# Substitutions in an antibody Fv against a bacterial ABM domain-containing protein

Target sequence: MYVTELLSWQAKDKVTDQAMVLAVEAMLDDLRSLPGFLFQNLSKDSQDNWVEVYFWRTAEDAHQSNERMANKASLQQLMQLIKPESLKMEVMTPLQDSGFFLKNNISL

Starting Fv: VH: QVQLVQSGAEVKKPGASVKVSCKASGYTFTDSAMNWVRQATGQGLEWMGWMFINVDVPGYAQKFQGRVTMTRNTSISTAYMELSSLRSEDTAVYYCARRDGDDDSENGPALDVWGQGTTVTVSS VL: QSVLTQPPSVSAAPGQKVTISCSGSSSNIRYFYVYWYQQLPGTAPKLLIYSNNKRPSGIPDRFSGSKSGTSATLGITGLQTGDEADYYCGTLDIQESLGMVFGGGTKLTVL

The site on this ABM domain-containing protein ran from a largely helical stretch, E60 to Q80, through a loop to the strand K88 to V91. Binder residues carry a VH or VL label, and numbering is sequential along each chain. All structures and binding effects here were computed, with none measured at the bench. Each variant was made from the best design so far, called the parent.

## VH R99→E

VH R99, in CDR-H3, hydrogen-bonded to target N71 and the backbone of A70. So here's the deal with the glutamate variant: it was predicted to bind far worse. VH E99 made neither bond and only grazed N71. Losing those bonds probably hurt, as may placing a negative charge in the same region as target E67.

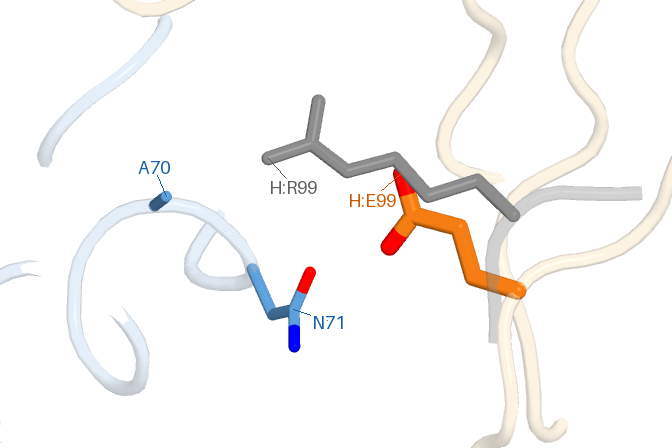
VH R99→E beside target A70 and N71, with the old side chain gray, the new one orange and target residues blue. Dashes in these pictures mark polar contacts in a single prediction; only those that persist from model to model count as bonds in the text.

## VL I94→F

VL I94, in CDR-L3, lay against target L87, K88 and M89. Phenylalanine was modelled as a roughly neutral change and was not kept. The ring covered the same three residues, so its extra bulk apparently added little.

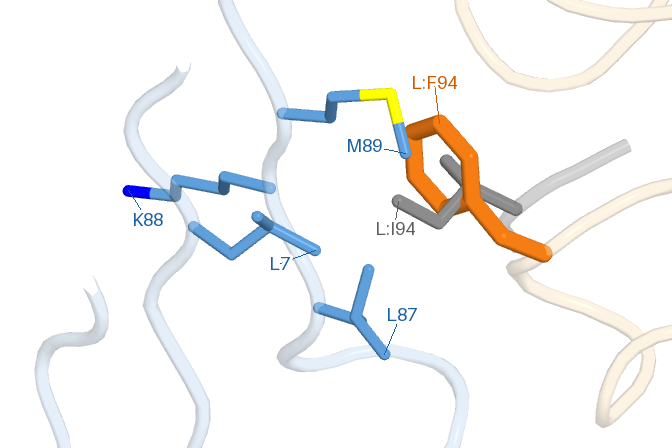
VL I94→F with target L7, L87, K88 and M89.

## VH V57→L

VH V57, in CDR-H2, only brushed target Q76, Q77 and Q80. Predicted affinity improved with leucine, and this variant became the parent. VH L57 rested against Q76 and Q77, suggesting that one more carbon closed a gap to the helix. Glutamines have polar tips, but their methylene groups offer a surface for packing.

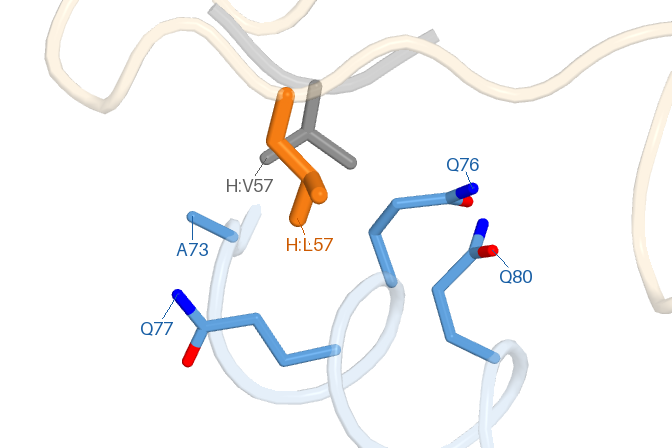
VH V57→L with target A73, Q76, Q77 and Q80.

## VH R99→Q

In this parent, VH R99 leaned on target N71 and hydrogen-bonded to it and to the A70 backbone. The glutamine variant was predicted to bind about as well, and the parent stayed. VH Q99 retained only the N71 bond, which suggested that the positive charge and the A70 bond were dispensable.

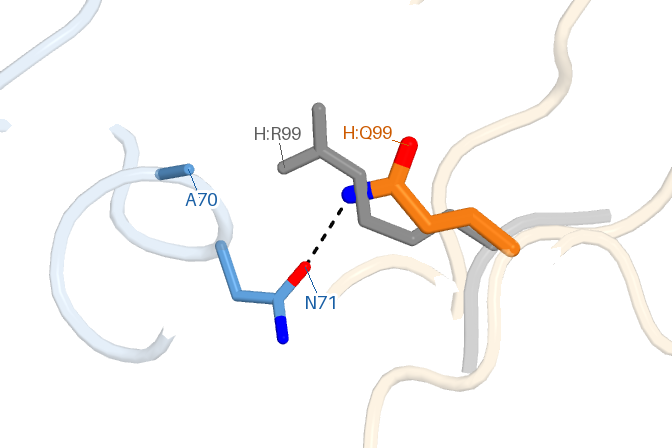
VH R99→Q with target A70 and N71.

## VL S97→L

VL S97, in CDR-L3, made glancing contact with target M79 and P84. Leucine gave a better predicted binder and was carried forward. VL L97 nestled against M79, I82, P84 and L87, probably burying a hydrophobic patch that the small, polar serine had left open. The gain came despite the loss of a salt bridge between VH D103 and target K72.

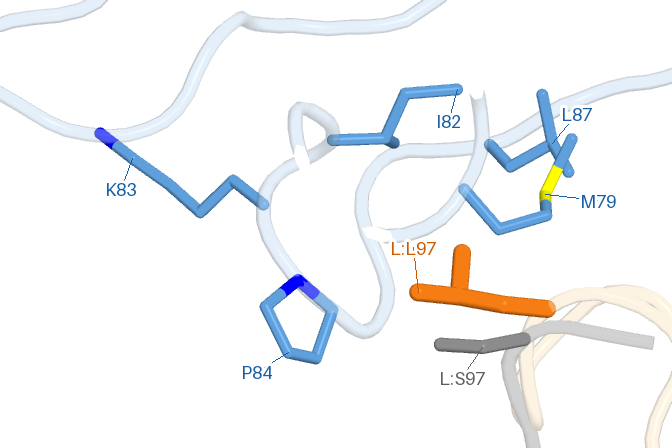
VL S97→L with target M79, I82, K83, P84 and L87.

## VH R99→L with VL I94→F

VH R99 bonded to target A70 and N71, while VL I94 sat on target L87 and M89. Computed affinity fell far below the parent's. The complex could not be placed reliably, leaving no contacts to interpret. Since VL I94→F had been neutral in the starting design, suspicion fell on VH L99, whose side chain cannot hydrogen-bond, though it was never tested alone.

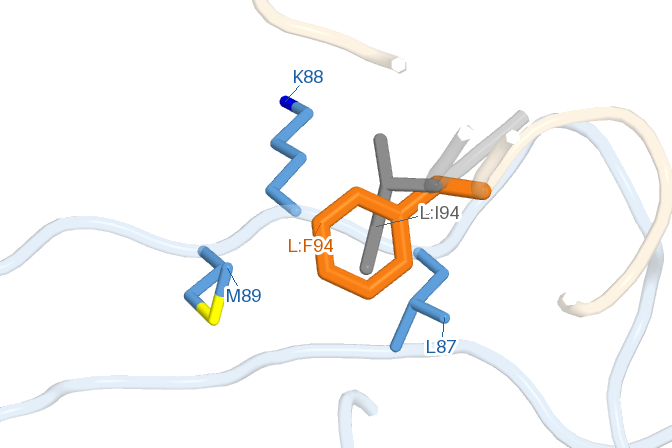
VL I94→F with target L87, K88 and M89.

## VL I94→P

Here proline replaced the isoleucine covering target L87 and M89. This variant was expected to bind worse and was dropped. VL P94 only skimmed M79 and L87, and the hydrogen bonds from VH W50 to target Q76 and from VH P58 to target Q80 disappeared. Proline's short reach and constrained backbone may have changed how the Fv sat.

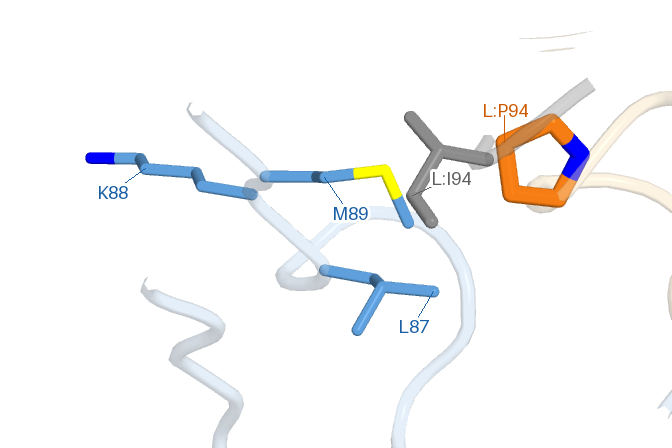
VL I94→P with target L87, K88 and M89.

## VH G108→L

VH G108, in CDR-H3, hardly met target E67 and N71. The prediction for leucine was essentially neutral, so glycine stayed. VH L108 lay along E67 and R68, but covering charged residues with a hydrophobic side chain probably earned little.

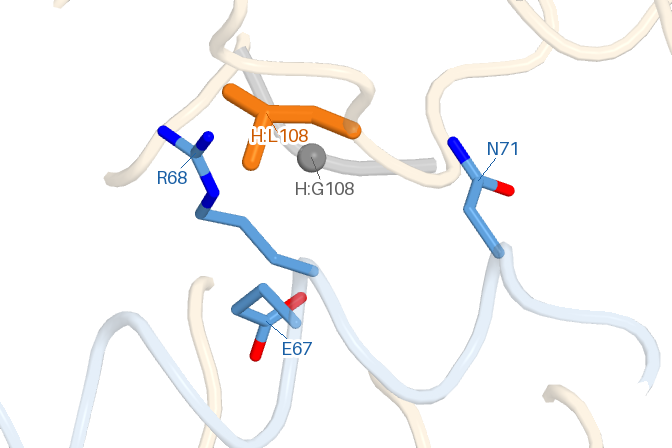
VH G108→L with target E67, R68 and N71.

## VH P58→W with VL L97→I

VH P58, in CDR-H2, bonded through its backbone to target Q80, and VL L97 covered target M79, I82, P84 and L87. Modelled affinity declined, and neither substitution was kept. VH W58 preserved the backbone bond, but VL I97 held only P84, and VH W50 lost its bond to target Q76. Isoleucine branches nearer the backbone and may have fitted the patch poorly, although the tryptophan could also have contributed.

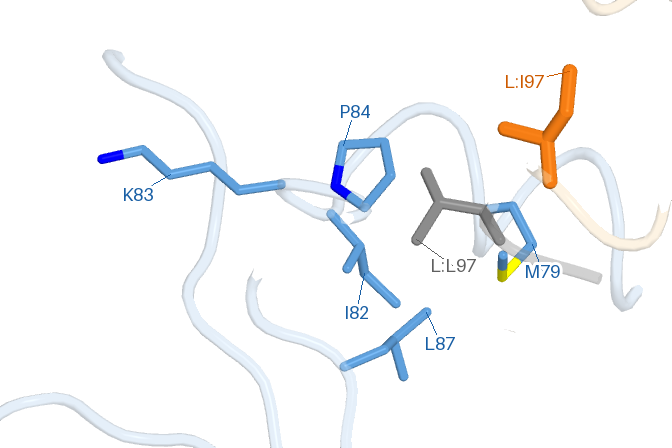
VL L97→I with target M79, I82, K83, P84 and L87.

## VL Y33→N with VL Q95→N

VL Y33, in CDR-L1, hydrogen-bonded to target E60 and, through its backbone, to E67. VL Q95, in CDR-L3, touched target E85 and bonded to the L87 backbone. The double variant was predicted to bind much like the parent, which stayed. VL N33 kept the E67 contacts and bonded to H63 in place of E60, while VL N95 scarcely reached E85. Neither original side-chain bond seemed essential.

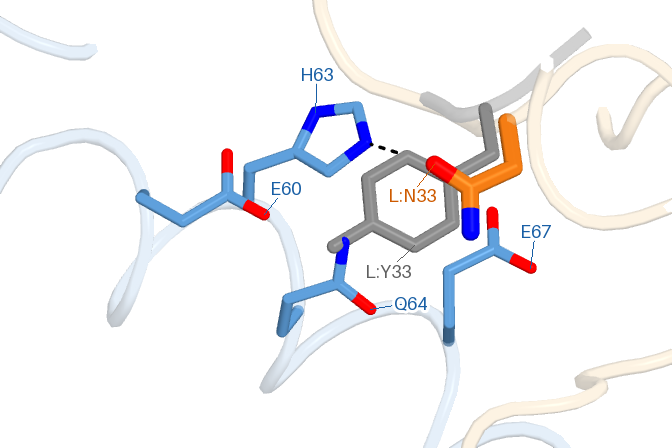
VL Y33→N with target E60, H63, Q64 and E67.

## VH F52→E

VH F52, in CDR-H2, spread across target N71, K72, A73 and Q76. Glutamate made a far worse binder in the prediction and was discarded. VH E52 kept only faint contact with N71 and Q76. The likely cost was trading a broad packing surface for a carboxylate that prefers water, and no salt bridge to K72 formed in return.

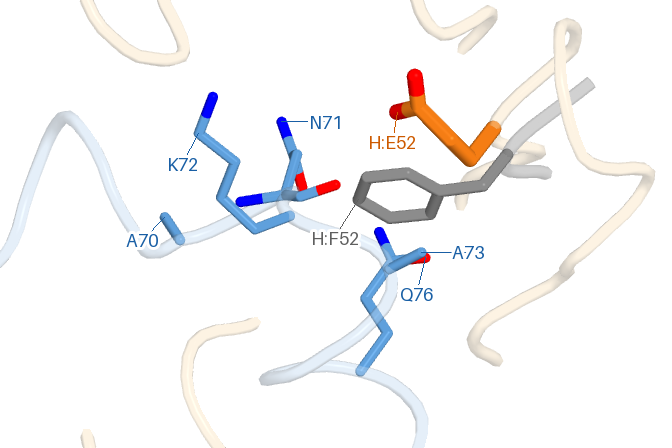
VH F52→E with target A70, N71, K72, A73 and Q76.

## VH L57→V

VH L57 now touched target A73, Q76 and Q77, and this substitution restored the starting residue. Predicted affinity dropped, so leucine remained. Valine still met Q76 and Q77 but missed A73, consistent with the longer side chain fitting this helix better.

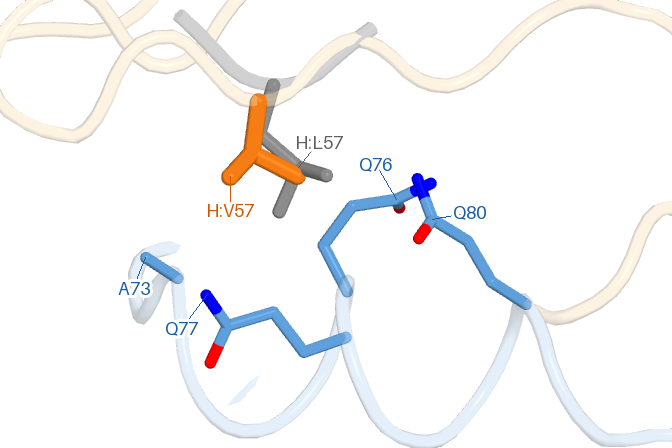
VH L57→V with target A73, Q76, Q77 and Q80.

## VL I94→W with VL L97→T

Between them, VL I94 and VL L97 covered target M79, I82, P84, L87 and M89. This variant was computed to bind worse and was set aside. VL W94 reached target L7 and M79 as well as L87 and M89, but VL T97 made only marginal contacts, and CDR-H2 lost its bonds to target Q76 and Q80. Uncovering the patch around P84 was a plausible cause, though the two effects could not be separated.

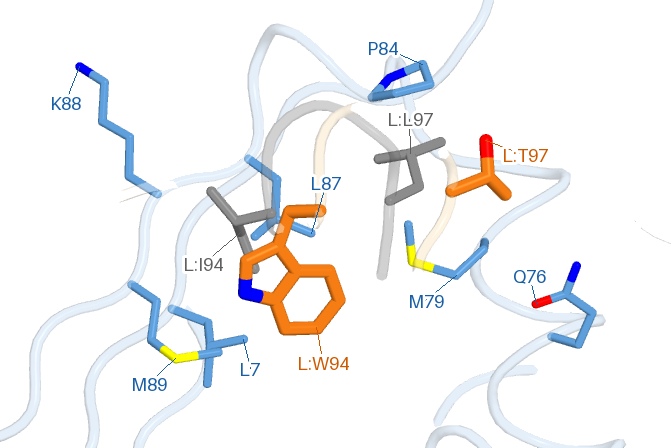
VL I94→W and VL L97→T with target L7, Q76, M79, P84, L87, K88 and M89.

## VL Y33→F

VL Y33 lay against target E60 and E67, with its hydroxyl bonded to E60. Removing the hydroxyl looked neutral in the model, and tyrosine stayed. VL F33 rested on H63, Q64 and E67 and kept the backbone bond to E67, again suggesting that the E60 bond mattered little.

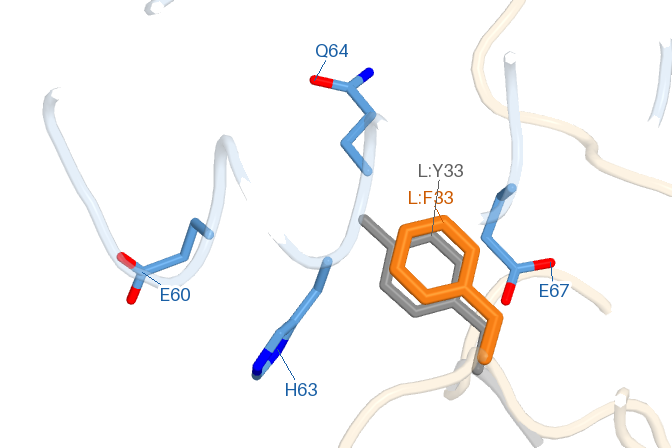
VL Y33→F with target E60, H63, Q64 and E67.

## VH R99→Q with VH G101→V

VH R99 bonded to target A70 and N71, whereas VH G101, also in CDR-H3, had no lasting target contact. Predicted affinity rose, and the pair became the parent. VH Q99 bonded to N71 and VH V101 pressed against it. VH D100 added a backbone bond to N71, and VH D103 regained its salt bridge with target K72. Because VH R99→Q alone had been neutral in an earlier parent, valine probably supplied the gain, perhaps by also steadying the loop, although the two may have cooperated.

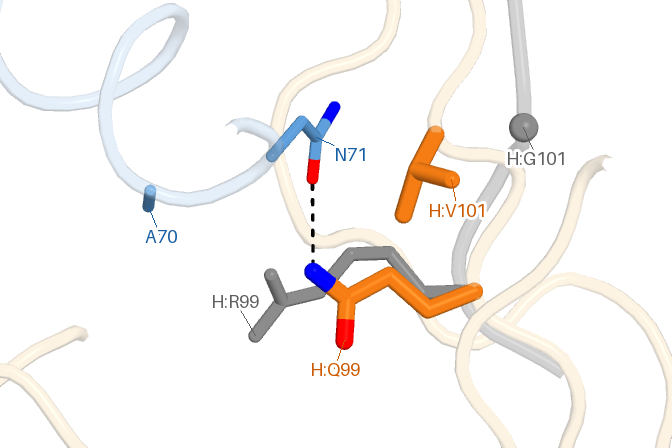
VH R99→Q and VH G101→V with target A70 and N71.

## VH G59→T

VH G59, in CDR-H2, only just reached target Q80. The threonine variant was predicted to bind about the same and was not adopted. VH T59 hydrogen-bonded to both Q76 and Q80, so the contacts alone did not explain the result. The new bonds may simply have replaced bonds to water.

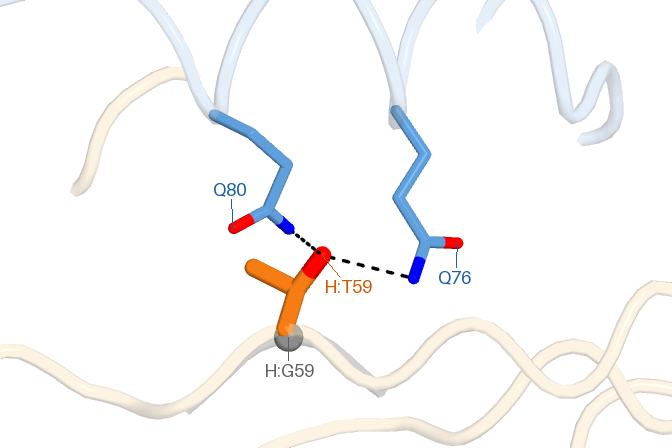
VH G59→T with target Q76 and Q80.

## The resulting Fv

The best design combined VH V57→L, VH R99→Q, VH G101→V and VL S97→L. It was predicted to bind far better than the start, with a confidently modelled interface.

Final Fv: VH: QVQLVQSGAEVKKPGASVKVSCKASGYTFTDSAMNWVRQATGQGLEWMGWMFINVDLPGYAQKFQGRVTMTRNTSISTAYMELSSLRSEDTAVYYCARQDVDDDSENGPALDVWGQGTTVTVSS VL: QSVLTQPPSVSAAPGQKVTISCSGSSSNIRYFYVYWYQQLPGTAPKLLIYSNNKRPSGIPDRFSGSKSGTSATLGITGLQTGDEADYYCGTLDIQELLGMVFGGGTKLTVL

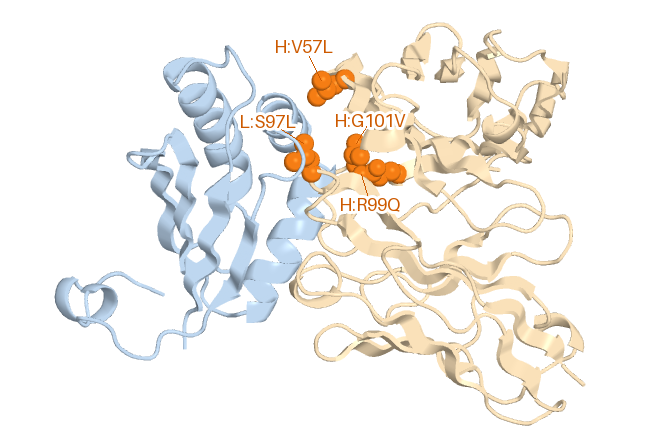
The whole final complex, with the target pale blue, the binder pale orange and side chains that differ from the start as orange spheres.

## What this target wants

The predictions favored hydrophobic side chains that reached poorly covered surface: leucine at VL 97 for target M79, I82, P84 and L87, and leucine at VH 57 along target Q76 and Q77. Around target N71, they favored phenylalanine at VH 52, a hydrogen-bond donor such as glutamine or arginine at VH 99, and valine at VH 101, tested only alongside the glutamine. VL 94 accepted isoleucine or phenylalanine over target L87 and M89. VL 33 was tolerant, with its backbone bond to target E67 surviving both replacements.

The predictions went against glutamate at VH 52 or VH 99 and proline at VL 94. Less certainly, because they came in pairs, they also disfavored leucine at VH 99 and isoleucine or threonine at VL 97. Extra contacts with polar target residues from VH 59 or VH 108 brought no predicted gain, so the priorities were to cover the hydrophobic patch and to surround target N71 with both packing and hydrogen bonds.